# Nanobody variants against uroporphyrin-III C-methyltransferase

Target, a bacterial uroporphyrin-III C-methyltransferase: MTQIWTKRAYAEAHANDGTRILVDRVWPRGVSKHDLNIAAWEKDVAPSKDLRQWFNHDPGKWDEFRDAYFAELDKRRDAVERIAGQVREGRVTLIYGAKDERHNNAVALKDYLERRSVT

Starting nanobody: QLQLQESGPGLVKPSETLSLTCTVSGGSISRGVYFWGWIRQPPGKGLEWIGDIYLGRFTYYNPSLENRVTISVDTSKNQFSLKLSSVTAADTAVYYCARRVGYLKGGLGFDVRGQGTLVTVSS

The site was largely helical and rich in acidic residues, running from target D50 to K75, with Y112, R115 and R116 alongside. The nanobody's CDR1 met target E64 and D67, CDR2 reached from D50 to E72, and CDR3 lay against D67 to D74.

Numbering is sequential along each chain and follows no antibody scheme. All structures and outcomes were computed, and none was checked by experiment.

## CDR3 beside target D67

The first design carried G102→R, at a CDR3 glycine that only grazed target D67. Weaker binding than the start was computed. The variant could not be placed reliably on the target, so no contacts explained the loss.

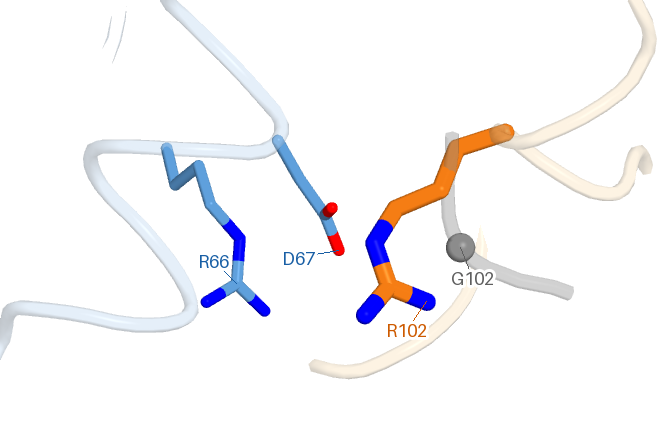
G102→R laid onto the earlier pose near target R66 and D67, with the old residue gray, the new one orange and the target blue. These views use one predicted model apiece and draw its polar contacts as dashes; only those that persist from model to model count as bonds in the text.

G102→H put a ring at the same spot beside target D67. When it was introduced into the starting design, predicted binding weakened, and the pose was again uncertain. Both results suggested that the position needed glycine's small size or backbone freedom, and G102 stayed.

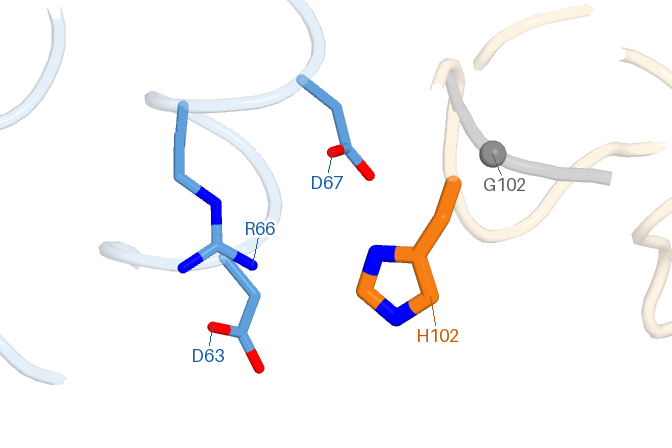
G102→H with target D63, R66 and D67.

## CDR2 and the CDR3 edge

Y60→F removed the hydroxyl from a CDR2 tyrosine that lay against target A68, A71 and E72 and hydrogen-bonded to the A68 backbone. The mutation gave a greatly improved predicted affinity and was carried forward.

F60 lost the hydrogen bond but kept the packing. Binder Y54 and the Y103 backbone gained hydrogen bonds to target D67, Y103 stopped packing against that residue, and L104 settled against target D63. A partly buried hydroxyl can cost more in lost water contacts than its bond repays, and removing this one may have let the loops seat better.

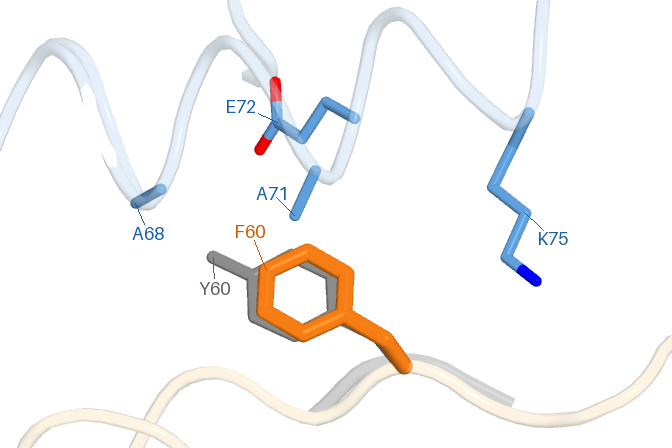
Y60→F with target A68, A71, E72 and K75.

K105→F replaced a CDR3 lysine that had no lasting target contact in the Y60→F design. With this mutation, recognition of the target was expected to deteriorate, so it was set aside.

F105 lay against target Y112, R115 and R116, and its backbone hydrogen-bonded to D74. However, binder L104 lost its packing against target D63 and R66 and its backbone bond to D67. Those losses may have outweighed the new contacts.

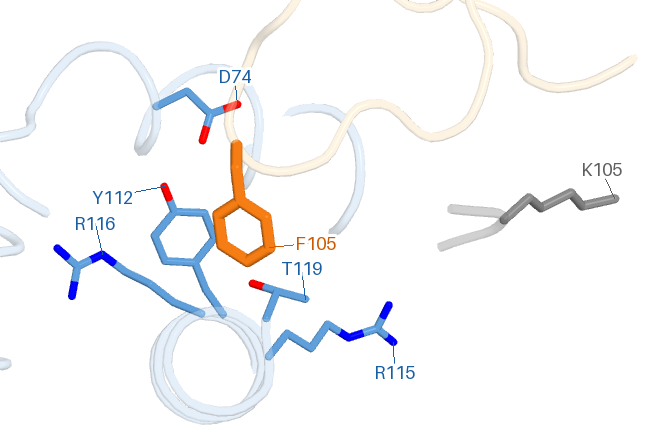
K105→F, with the old binder laid onto the new pose, near target D74, Y112, R115, R116 and T119.

F60→I put a branched side chain in place of the CDR2 ring covering target A68, A71 and E72. Much weaker binding was computed than for the best design so far, and F60 stayed. No dependable pose emerged, but a flat ring plausibly covered the small alanines in a way that isoleucine could not.

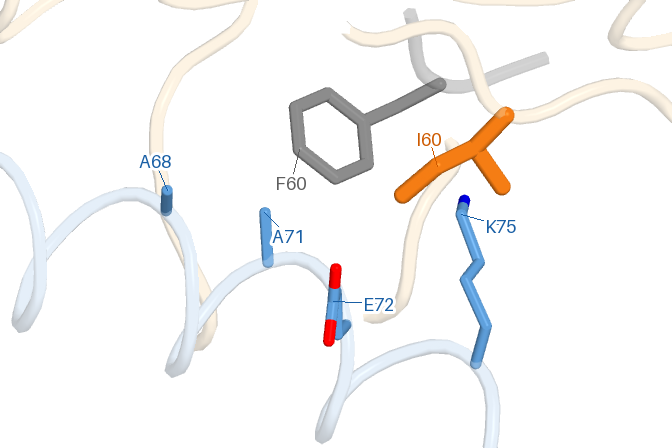
F60→I with target A68, A71, E72 and K75.

Y54→F took the hydroxyl from a CDR2 tyrosine that rested on target E64, D67 and A68 and hydrogen-bonded to D67. When it was introduced, predicted binding was greatly weakened, and Y54 was retained.

The variant's placement was uncertain, but the missing bond to D67 was the likely cause. The same chemical change thus had opposite effects at binder positions 54 and 60, perhaps because a charged carboxylate needs a hydrogen-bond donor more than a helical backbone does.

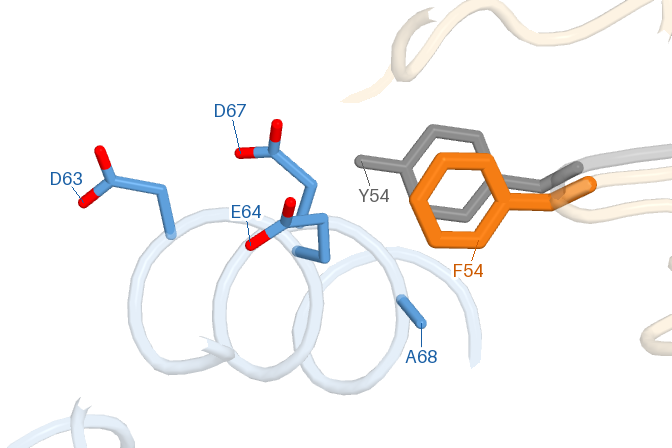
Y54→F with target D63, E64, D67 and A68.

Y61→D changed a CDR2 residue whose backbone hydrogen-bonded to target K75. Predicted affinity was about conserved, and the mutation was not adopted. D61 only brushed K75 and formed no salt bridge, which suggested that this side chain contributed little.

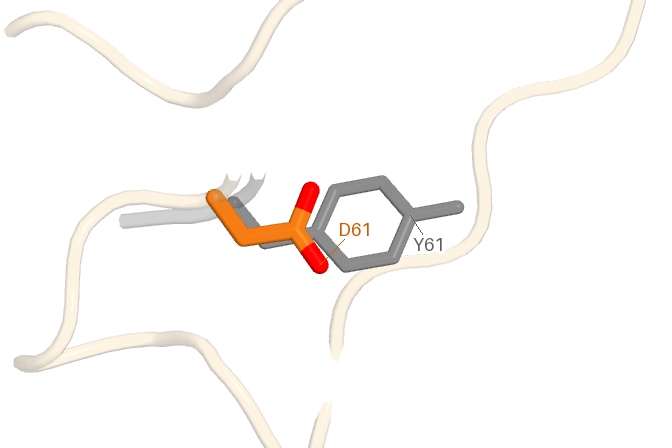
Y61→D, with no target residue near enough to draw.

R57→A shortened a CDR2 arginine that formed a salt bridge with target D50 and leaned on target W54. Recognition was predicted to deteriorate sharply, so R57 stayed. There was no trustworthy pose to inspect, though alanine was probably too short to reach either partner.

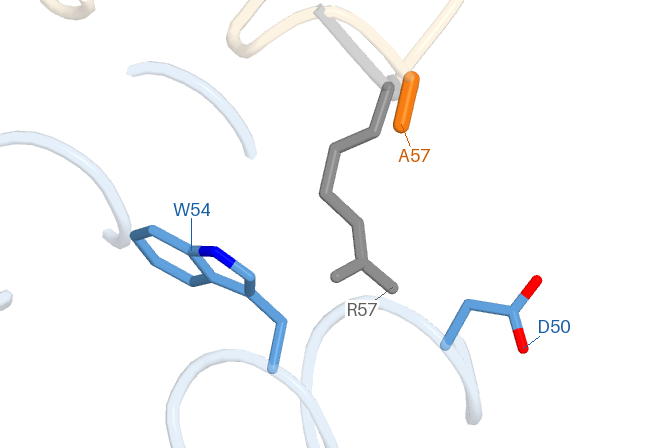
R57→A with target D50 and W54.

## CDR1 and the patch around target W54

V33→R replaced a CDR1 valine that made only glancing contact with target D67. Tighter binding was computed, and the variant carrying both Y60→F and V33→R became the best design so far.

R33 lay along target D63 and E64 and formed salt bridges with D63 and D67. A long, positive side chain probably suited this acidic cluster. Elsewhere, binder Y103 regained packing against target D67, and K105 came near target R116. Binder F35 lost its packing with target A71, as did L104 with target D63 and R66.

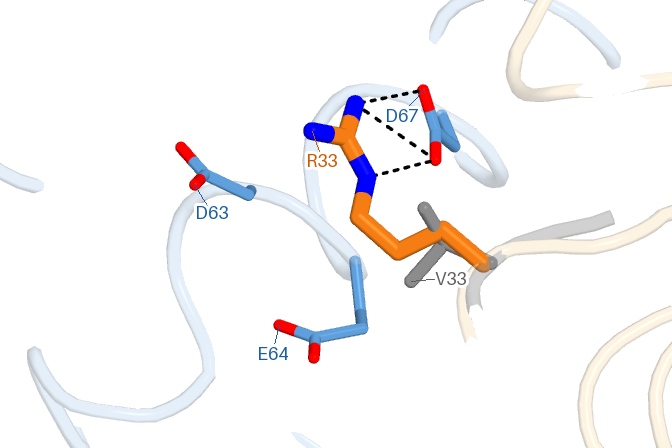
V33→R with target D63, E64 and D67.

F58→I removed the CDR2 ring seated against target D50, L51 and W54. When it was introduced into the best design so far, modelled binding was greatly weakened, and F58 was kept.

I58 merely skimmed target A68. The salt bridges from binder R57 to target D50 and from binder E66 to target K75 disappeared, as did Y103's packing against target D67, although F35 regained target A71. The ring appeared to be an anchor that also held other contacts in position.

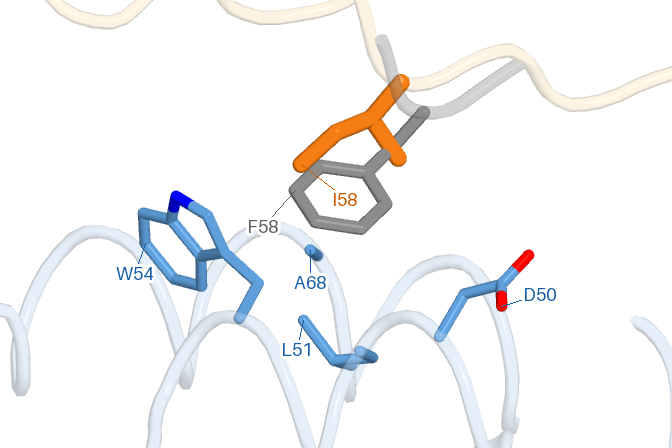
F58→I with target D50, L51, W54 and A68.

R57→G deleted the binder side chain that paired with target D50 and rested on W54. The mutation compromised predicted affinity and was dropped. G57 held no persistent contact with the target, consistent with a need for reach at this position.

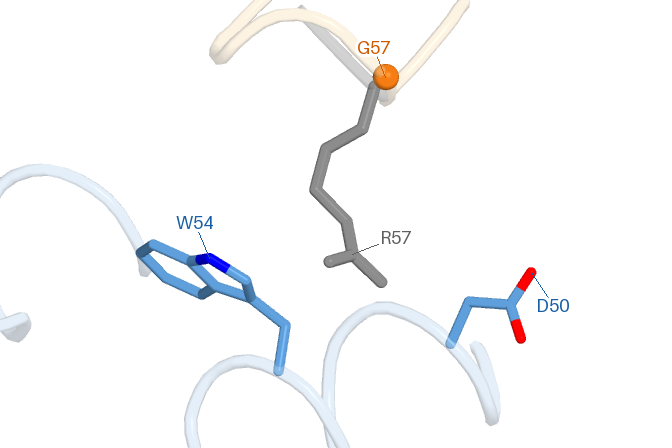
R57→G with target D50 and W54.

## CDR3 near target D74 and the CDR2 flanks

Y103→R replaced a CDR3 tyrosine that lay across target D67, F70, A71 and D74, hydrogen-bonding to D74 and, through its backbone, to D67. Recognition was expected to continue essentially unaltered, and Y103 stayed.

R103 formed a salt bridge with target D74 and lay against F70 and Y112. Binder F35 regained target A71, and K105 was no longer close to target R116. The new interactions seemed roughly to repay the lost ones.

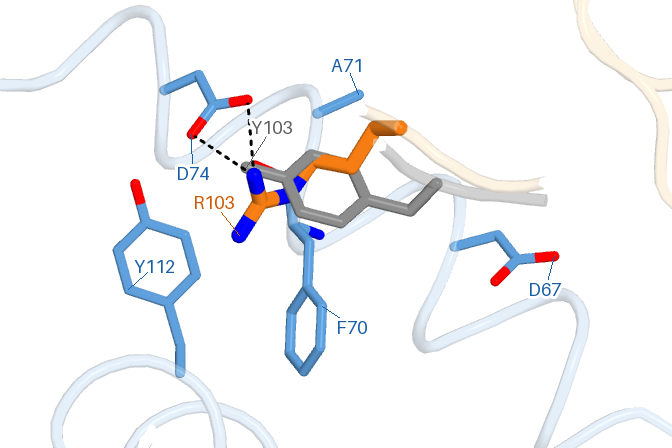
Y103→R with target D67, F70, A71, D74 and Y112.

R57→Q put a neutral, polar side chain where the binder's arginine met target D50 and W54. About the same binding was computed, and R57 was retained.

Q57 had no salt bridge and touched W54 only lightly, so the charge pair appeared dispensable, at least with binder R33 present. Length or polarity may have set glutamine apart from alanine and glycine, but its sparse contacts did not settle the matter.

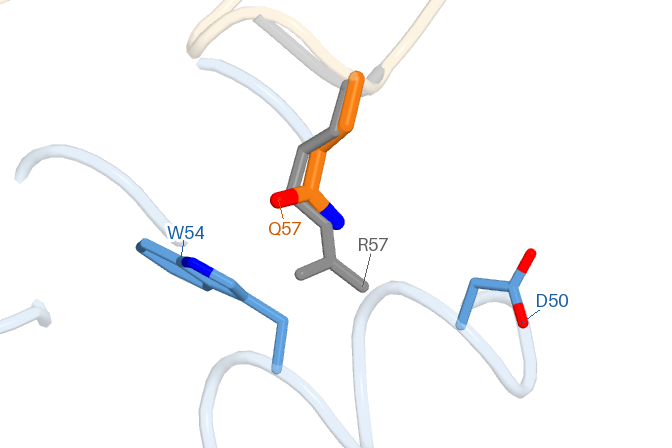
R57→Q with target D50 and W54.

Y61→R changed the CDR2 tyrosine that, in the best design so far, just reached target K75. When it was introduced, predicted binding was essentially unchanged, and Y61 stayed. R61 sat near the like charge of K75. Tolerance of both aspartate and arginine suggested a side chain facing mostly into solvent.

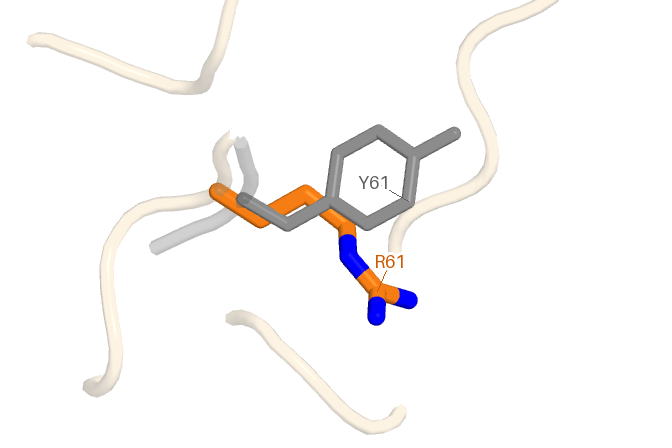
Y61→R, with no target residue near enough to draw.

Y103→W enlarged the CDR3 ring that spanned target D67, F70, A71 and D74. Predicted affinity was roughly conserved, and the mutation was not taken forward.

W103 kept that packing, the hydrogen bond to D74 and the backbone bond to D67. It also reached target Y112, while binder F35 regained target A71. Tyrosine, arginine and tryptophan all offered a broad surface and a donor for D74, which may explain their similar performance.

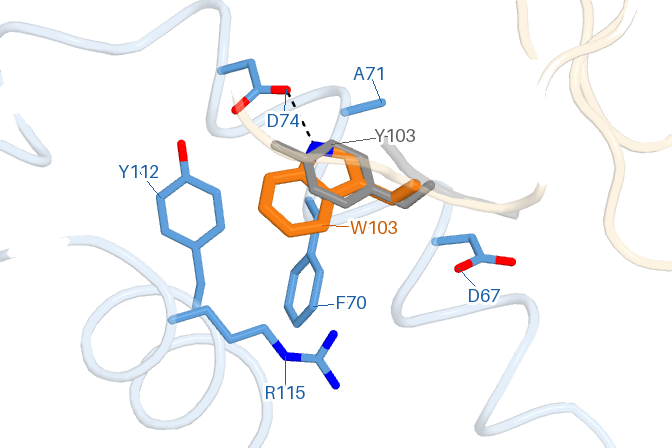
Y103→W with target D67, F70, A71, D74, Y112 and R115.

K105→F was made again, now with binder R33 present and the CDR3 lysine close to the like charge of target R116. Recognition was predicted to improve, and the mutation was kept.

F105 again lay against target Y112, R115 and R116, with a backbone bond to D74. Binder F35 gained target A71 and L104 gained target F70, while Y103 lost its backbone bond to target D67 and its packing against D67 and F70.

Only V33→R distinguished this background from the earlier one. With R33 in place, L104 had already left target D63 and R66, so the ring may have cost less to accommodate while also relieving a charge repulsion.

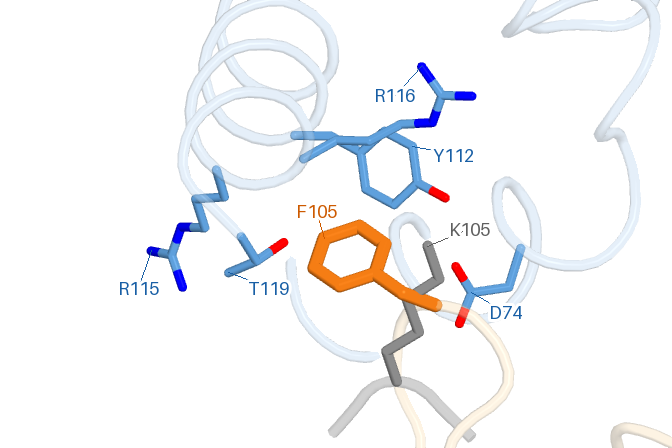
K105→F with target D74, Y112, R115, R116 and T119.

## The whole interface

The best design overall carried V33→R, Y60→F and K105→F. It was predicted to bind far better than the start, and its interface was modelled with confidence.

Final nanobody: QLQLQESGPGLVKPSETLSLTCTVSGGSISRGRYFWGWIRQPPGKGLEWIGDIYLGRFTFYNPSLENRVTISVDTSKNQFSLKLSSVTAADTAVYYCARRVGYLFGGLGFDVRGQGTLVTVSS

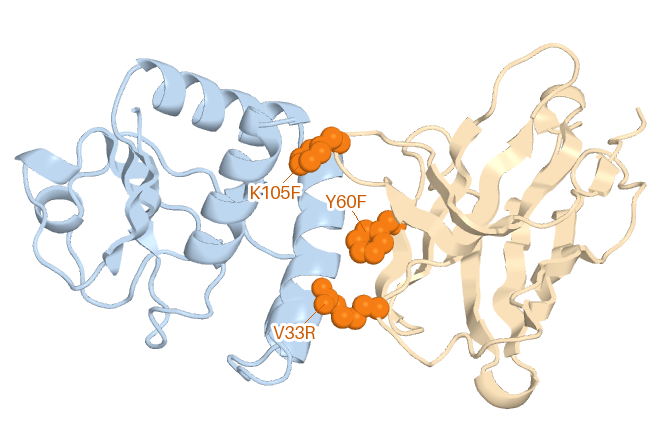
The final complex, with the target pale blue, the binder pale orange and the side chains changed by V33→R, Y60→F and K105→F as orange spheres.

The predictions favored an aromatic CDR2 core: F58 against target D50, L51 and W54, F60 over target A68, A71 and E72, and Y54 with its hydroxyl bonded to target D67. Around it, they favored arginine at binder position 33 for target D63 and D67. Phenylalanine at 105, against target Y112, R115 and R116, helped only once that arginine was present.

Binder position 57 accepted a long polar side chain, charged or neutral, position 103 accepted large side chains able to bond with target D74, and position 61 tolerated either charge. The predictions argued against bulky replacements for G102, isoleucine at 58 or 60, alanine or glycine at 57, and loss of the Y54 hydroxyl.